User: Which surface does this nanobody cover on its target, the 50S ribosomal protein L38e from the TACK group?

Target: MIDRCNEMPQEIKDREEFLKKMEYAEKIIVVRRLPRYIKIKARTKRRLYTIKLYDEKEAEEILKHAKVDVIEY

Starting binder: QVQLVESGGGLVQPGGSLRLSCAASRSISGAIEVGWYRQAPGKERESVASHGLLGSTDYADSVKGRFTISRDNAKNTVYLQMNSLKPEDTAVYYCTTRLNARSPPSWGQGTQVTVSS

Modelled complex:
């Protein structure tokens, strides 16, 4: 599907807001660069949403809600 | 569907060690959680250890410091190292995996661990 506009990746800082976007994700990607950060990316039909975390346990709790298989980069 | 087969159980004396293995029929590298449960005779099944996709671990208070869960994604295998075993650890031990939140967990058939003099 072709992106309909200049939809740029969007960082979400609030965990609960990110979980709502993750409900519609077609692909979930995790990028682990500790100790600097972990990013979880939720690719939806509209946009790529990203949350940046600094704690592995918090990232694990978010990933437990993934409704599609998770791909680690 | 992931098929899981546990091995490594047996009879051991108190203070001894065992290493349980759980072979998965397909890749578990993306599984959001793998873990071990146990069920002693006449008791409810209880969580023993869990290992998240990112390596976060959690343990029942009764086994902390004695048991270690690990995952070898290259071999599609989950391990439970059990040290300083006690008679209270006697149970059938079950391996479990969960691929994602939409899927129910898969379970193995269990392996018996008996700790007795």
């Amino acid at each position: 599907m072709i992106d309909r506009c200049n939809e740029m990746p969007q960082e979400i800082k609030d965990r609960e807001e990110f979980l709502k976007k993750m409900e519609y994700a077609e692909k979930i990607i995790v990028v682990r660069r500790l100790p600097r950060y972990i990013k979880i990316k939720a690719r939806t039909k509209r946009r790529l949403y990203t949350i940046k975390l600094y704690d592995e346990k918090e990232a694990e709790e978010i990933l437990k809600h993934a409704k599609v298989d998770v791909i680690e980069y | 569907q992931v098929q899981l087969v546990e091995s490594g159980g047996g009879l051991v004396q108190p203070g001894g060690s065992l290493r349980l293995s759980c072979a998965a029929s397909r890749s578990i590298s993306g599984a959001i959680e793998v873990g071990w449960y146990r069920q002693a005779p006449g008791k409810e099944r209880e969580s023993v250890a869990s290992h998240g996709l990112l390596g976060s671990t959690d343990y029942a208070d009764s086994v902390k410091g004695r048991f270690t869960i690990s995952r070898d994604n290259a071999k599609n295998t989950v391990y439970l190292q059990m040290n300083s075993l006690k008679p209270e650890d006697t149970a059938v031990y079950y391996c479990t995996t969960r691929l994602n939140a939409r899927s129910p967990p898969s379970w193995g058939q269990g392996t018996q661990v008996t700790v007795s003099s």

Advisor: It covers a helix running through target E56, E60 and K64, the following loop from A66 to E72, and neighbouring strand residues V30 and R32. Binder CDR2 lies against the helix, and CDR3 follows the loop. Numbering is sequential along each chain, with no antibody scheme. All structures and binding outcomes here are computed predictions, not measurements.

User: Taking the best design so far as the baseline, does N100->S bind more tightly or more loosely?

Advisor: More loosely, by prediction. Binder N100 in CDR3 rests against target K67 and V68 and hydrogen-bonds to D69. Serine may be too short to do the same, though the candidate has no reliable pose to show it.

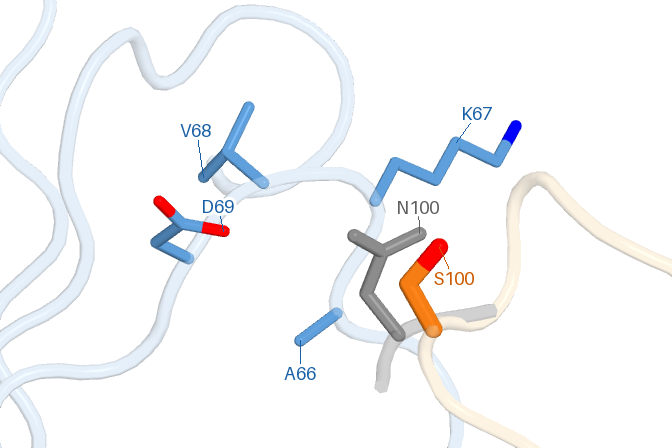
Binder N100->S beside target A66 to D69, with the old side chain gray, the new one orange and target residues blue. Here and below, any dashes link polar atoms that lie close in one sampled model; the text counts only contacts that most of the models share.

User: Is L99->A going to bind worse?

Advisor: No, about equally in the model, so the baseline stays. Leucine and alanine at this CDR3 position both only graze target D69, suggesting that leucine's bulk adds little.

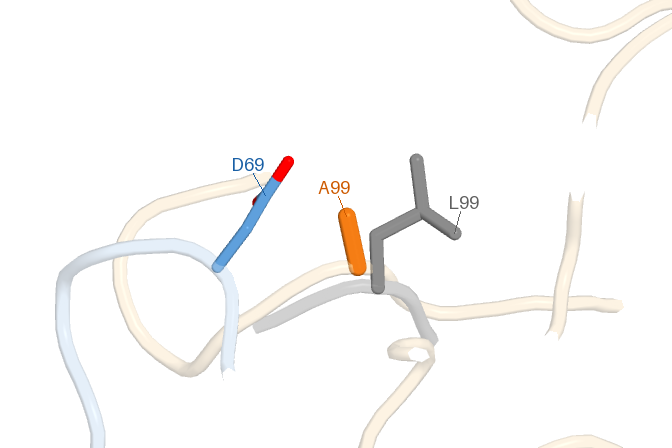
Binder L99->A near target D69.

User: How does S56->V compare in affinity?

Advisor: It is predicted to outperform the baseline, and replaces it. In CDR2, serine contacts only target E60. Valine keeps that packing and backbone hydrogen bond, and also reaches target E56 and K57. Its methyl groups probably suit the hydrocarbon stems of these charged side chains.

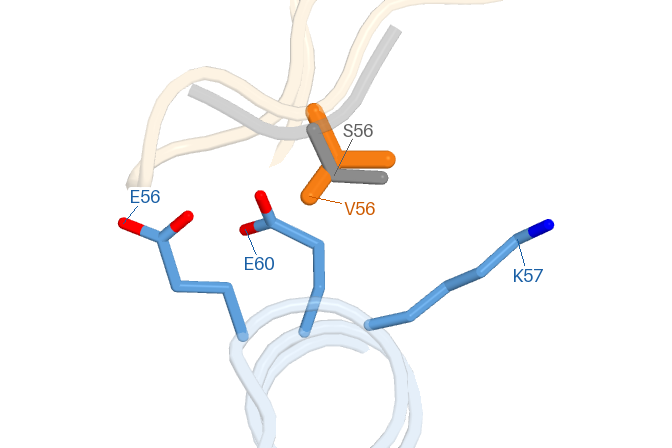
Binder S56->V beside target E56, K57 and E60.

User: Does G55->H + R102->F tighten or loosen binding?

Advisor: Predicted binding is far looser. Binder G55 makes a backbone hydrogen bond to target E60, while binder R102 leans on target K67. With rings at both positions, the model cannot place the binder confidently, and either mutation could be responsible.

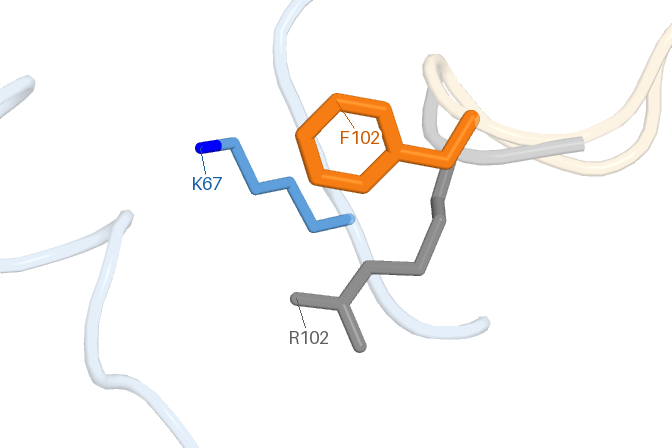
The binder's R102->F mutation beside target K67.

User: Will D58->H bind worse?

Advisor: Yes, it is expected to. This CDR2 position loses a negative charge, but neither residue touches the target steadily, so the contacts do not explain the drop.

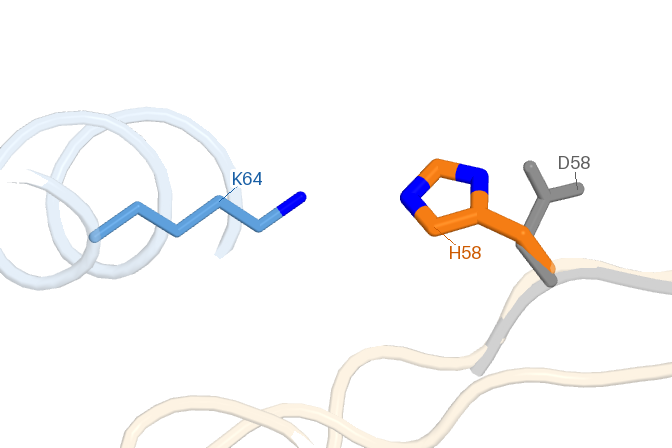
Binder D58->H, shown with target K64.

User: Where does S29->A + L99->H stand against the baseline?

Advisor: Ahead in predicted affinity, and both mutations carry forward. Binder H99 packs against target D69, which leucine only brushed, and a polar ring plausibly suits that acidic neighbour. Binder position 29, in CDR1, has no steady contact either way, but neither mutation can take sole credit.

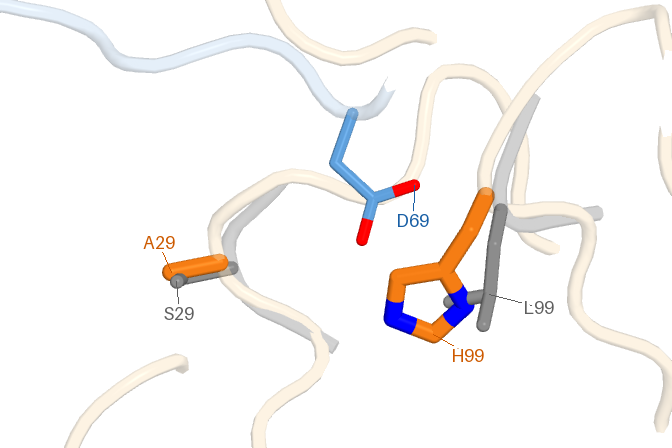
Binder S29->A + L99->H, shown with target D69.

User: Is G52->S a tighter or a looser binder?

Advisor: Much looser, the model predicts. Binder G52 in CDR2 makes only glancing contact with target E60, yet serine leaves no dependable pose. The loop may need glycine's tiny size or its backbone freedom.

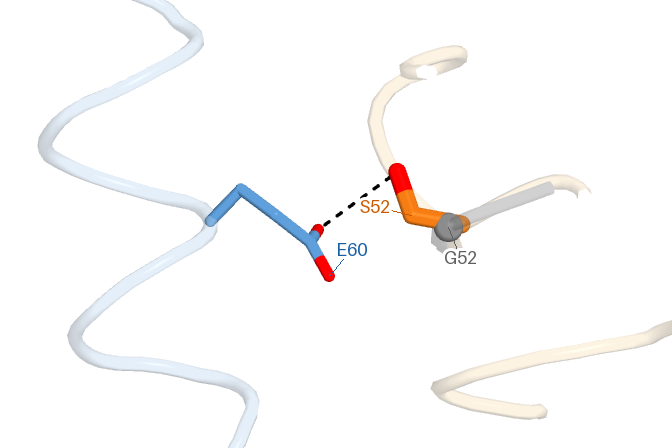
Binder G52->S near target E60.

User: Is G55->H alone going to bind worse?

Advisor: Yes, in the prediction, though less drastically than the earlier pairing with R102->F. The backbone hydrogen bond to target E60 survives, so the contacts give no clear cause. Histidine may strain a turn that glycine adopts easily.

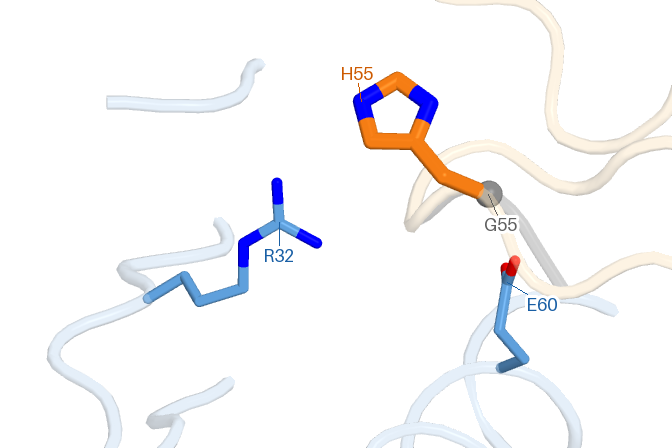
Binder G55->H beside target R32 and E60.

User: How does G30->I + G52->D compare?

Advisor: Its predicted affinity falls far short. Binder G30 in CDR1 only skims target V70, as binder G52 does target E60, and the candidate's placement is uncertain. Aspartate could repel E60, but neutral serine also fared badly, so losing G52 may be enough.

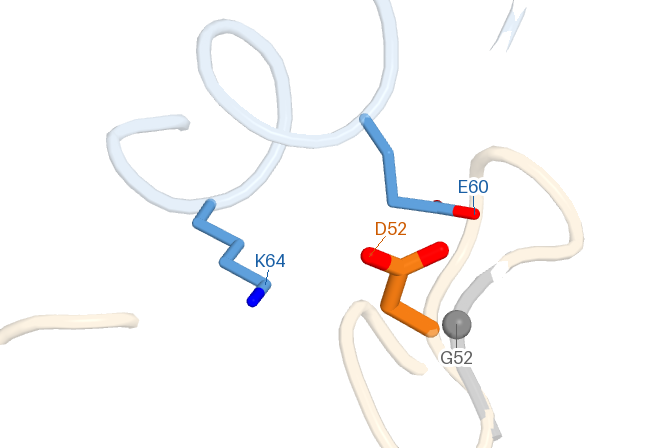
Binder G52->D near target E60 and K64, with the candidate laid onto the baseline's pose.

User: Does G55->H + H99->V + N100->H + A101->V bind more tightly or more loosely?

Advisor: Far more loosely by prediction, with no trustworthy pose. Beyond the already unfavourable G55->H, it alters three CDR3 residues lining the target loop. Binder H99 and N100 meet target D69, while binder A101 touches target H65 and hydrogen-bonds to A66, backbone to backbone. Valine might crowd that pairing, but the effects cannot be separated.

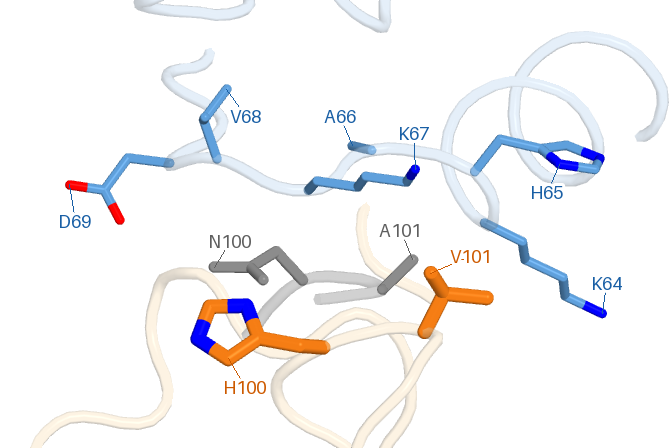
Binder N100->H + A101->V along target K64 to D69.

User: Will R102->D bind worse?

Advisor: No, modelled binding is about equal, and arginine stays. Aspartate packs against target K67 just as arginine does. Reversing the charge beside a lysine might seem helpful, but charge appears to matter little here.

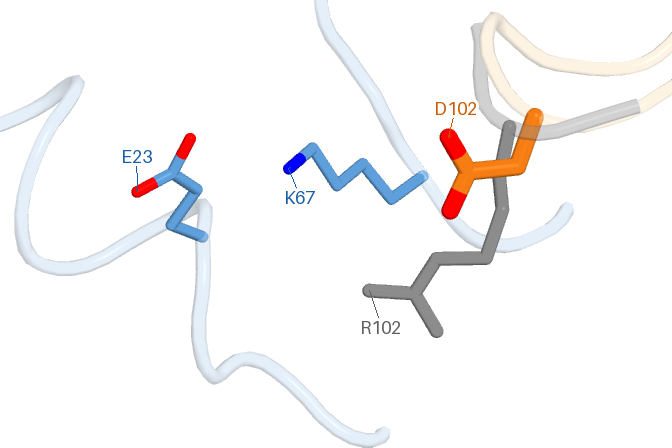
Binder R102->D, shown with target E23 and K67.

User: How does G30->W measure up?

Advisor: It falls short in predicted affinity. Where glycine skimmed target V70, tryptophan packs on target E72. Binder I32 gains contact with target V70, but binder L54 loses target V30. The large ring may shift the binder, trading a valuable hydrophobic contact for less useful ones.

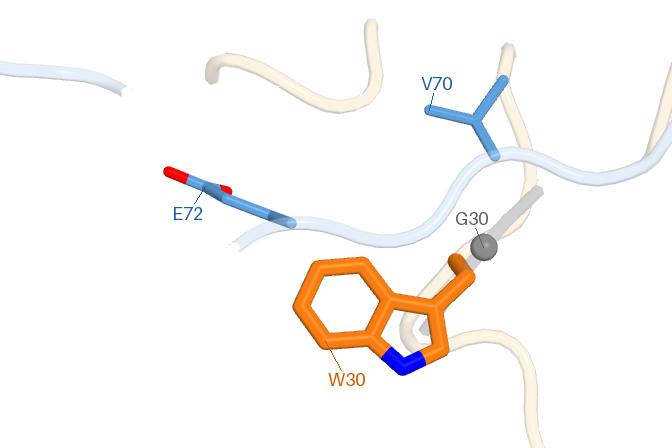
Binder G30->W beside target V70 and E72.

User: Is binding tighter or looser with V56->T + H99->A?

Advisor: Looser, in the model. Threonine keeps valine's contacts with target E56, K57 and E60 and adds a hydrogen bond to E60, while alanine scarcely reaches target D69. Either could be the cost. An added hydrogen bond need not pay off, since both partners must give up bonds to water.

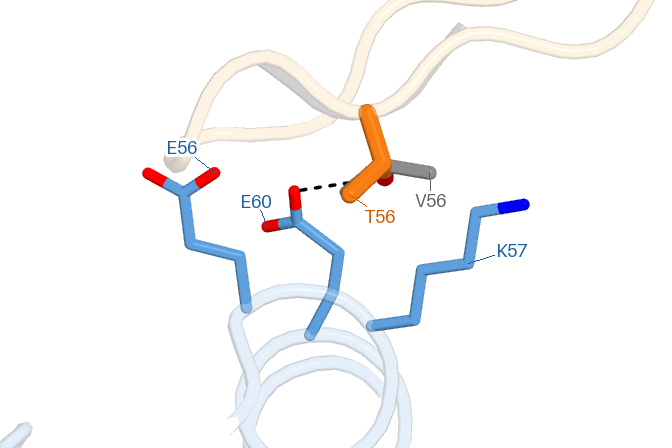
Binder V56->T beside target E56, K57 and E60.

User: Is L53->Q + N100->L + A101->V + R102->G going to bind worse?

Advisor: Yes, far worse by prediction, and no convincing pose emerges. Binder L53 normally packs on target V70 and bonds through its backbone to E60, while the other three line the target loop. Glutamine is less hydrophobic, and leucine lacks asparagine's amide for bonding to target D69, so several causes are plausible.

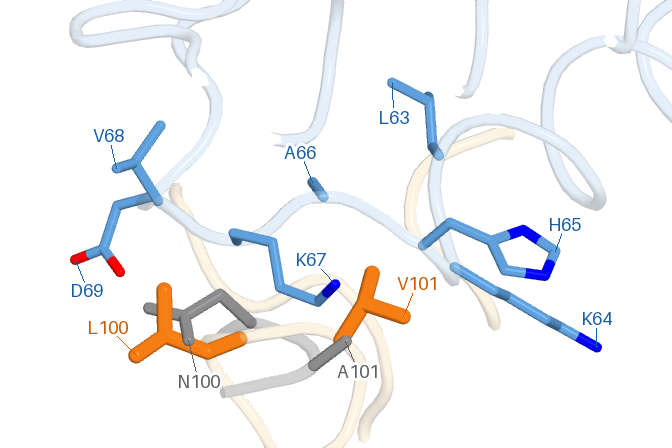
Binder N100->L + A101->V along target L63 to D69, with the candidate laid onto the baseline's pose.

User: How does D58->H + R98->K + H99->A + S103->R compare?

Advisor: It beats the baseline in predicted affinity, and all four mutations carry forward. Binder positions 58, 98 and 103 have no steady target contact before or after. Alanine gives up most of histidine's contact with target D69, while binder L54 picks up packing on target E56.

The contacts explain little of this gain. The added positive charge might suit the acidic residues at the site, yet D58->H alone was unfavourable earlier, so the benefit can be assigned only to the combination.

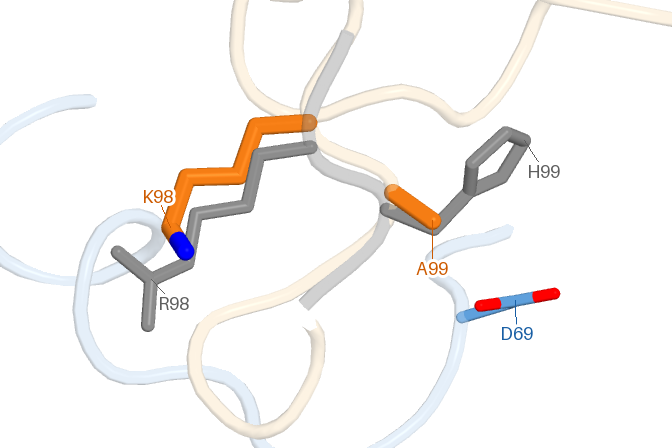
Binder R98->K + H99->A, shown with target D69.

User: Does G52->V + L54->F + G55->T + V56->T hold more tightly or more loosely?

Advisor: Much more loosely, according to the model, which settles on no clear pose. All four CDR2 residues normally meet target E60, and binder L54 also nestles among target V30, R32, E56 and L63. Enlarging three of them together probably disrupts the loop's fit.

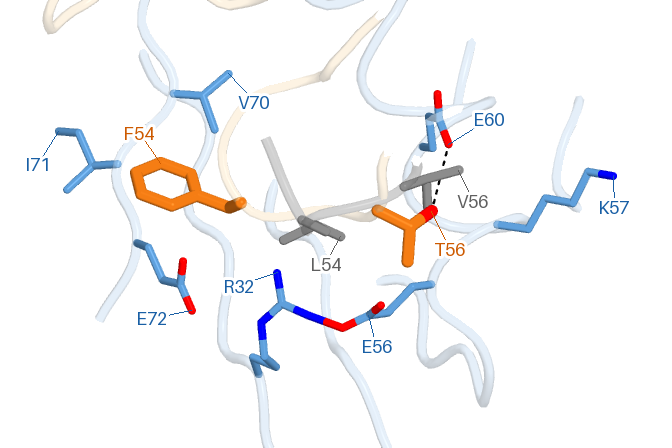
Binder L54->F + V56->T near target R32, E56, K57, E60 and V70 to E72.

User: Will L54->Y bind worse?

Advisor: Yes, predicted binding is far worse. Leucine fills a hollow formed by target V30, L63 and the stems of R32, E56 and E60, and its backbone hydrogen-bonds to R32 and E60. Tyrosine yields no credible placement, suggesting that a long, flat ring does not fit.

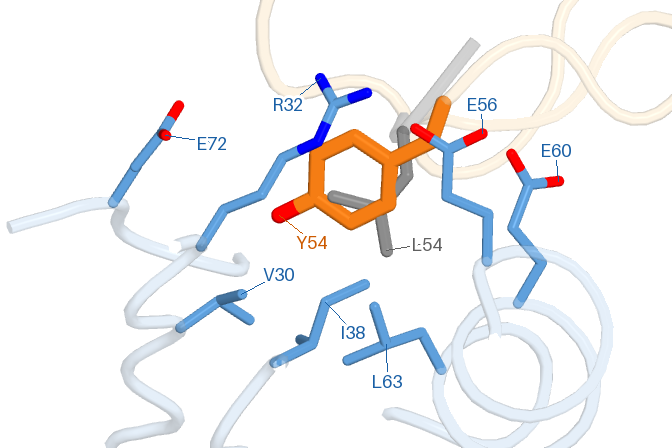
Binder L54->Y among target V30, R32, I38, E56, E60, L63 and E72.

User: How does I32->L + L54->F + G55->F + V56->L fare?

Advisor: It falls far below the baseline in predicted affinity, with its pose unresolved. Binder I32 in CDR1 normally rests on target K64, and the other mutations add bulk around target E60. Phenylalanine at binder position 54 lacks tyrosine's hydroxyl but may be similarly oversized, though this candidate cannot isolate that.

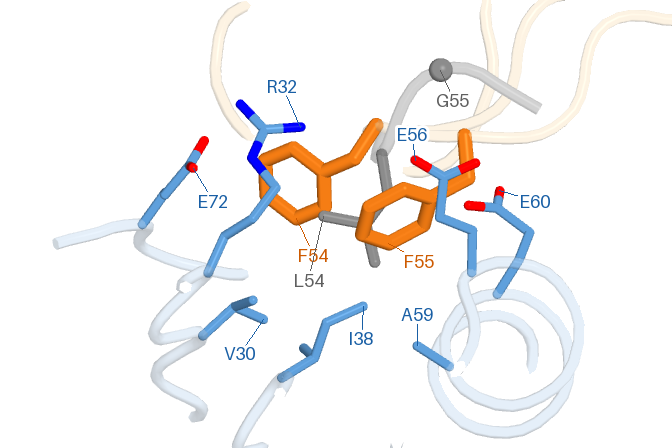
Binder L54->F + G55->F near target V30, R32, I38, E56, A59, E60 and E72.

User: Is G52->V alone tighter or looser?

Advisor: Far looser in the prediction. As with serine, replacing the glycine beside target E60 leaves the binder without a dependable pose. Polar and hydrophobic replacements both fare badly, pointing to space or backbone shape as the constraint.

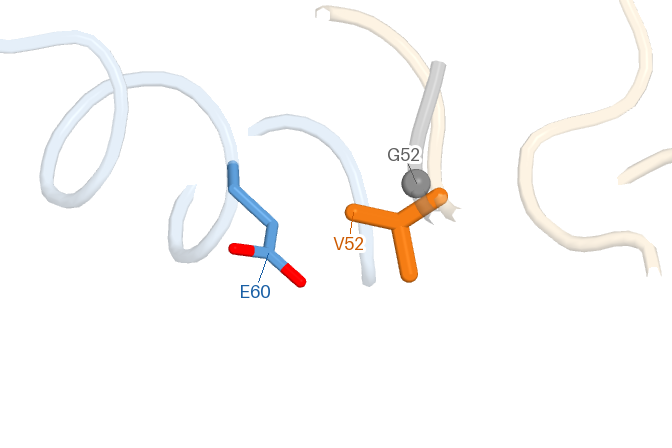
Binder G52->V near target E60.

User: Which design is best overall?

Advisor: The one carrying S29->A + S56->V + D58->H + R98->K + L99->A + S103->R relative to the start. It is predicted to bind far better than the starting design, with a confidently modelled interface.

Final binder: QVQLVESGGGLVQPGGSLRLSCAASRSIAGAIEVGWYRQAPGKERESVASHGLLGVTHYADSVKGRFTISRDNAKNTVYLQMNSLKPEDTAVYYCTTKANARRPPSWGQGTQVTVSS

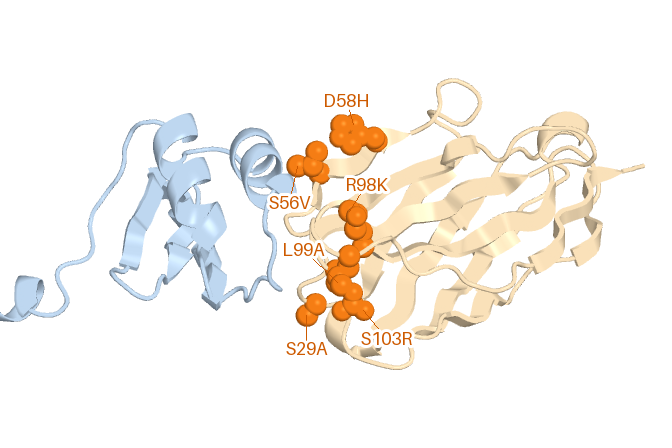
The final complex, with the target pale blue, the binder pale orange and side chains that differ from the start as orange spheres.

User: What does this target want from a binder?

Advisor: The predictions favor a compact CDR2 whose backbone, from binder position 53 to 56, hydrogen-bonds to target E60. They favor leucine at binder position 54 for the hollow by target V30 and L63, valine at 56 against the helix, and glycine at 52 and 55.

Along the target loop, they favor binder N100, whose amide reaches target D69. Binder A101 pairs with the backbone of target A66, while binder L53 and I32 supply hydrophobic contacts to target V70 and K64, although none of these three is tested alone. Binder R102 packs on target K67 and bonds to its backbone in the final design, but aspartate does about as well on an earlier baseline. Binder position 99 is also tolerant, accepting leucine, histidine or alanine.

The predictions argue against any side chain at binder position 52, rings at 30, 54 or 55, and shortening N100 to serine. Extra contacts alone do not ensure better predicted binding, and mutations away from the interface are best judged in combination.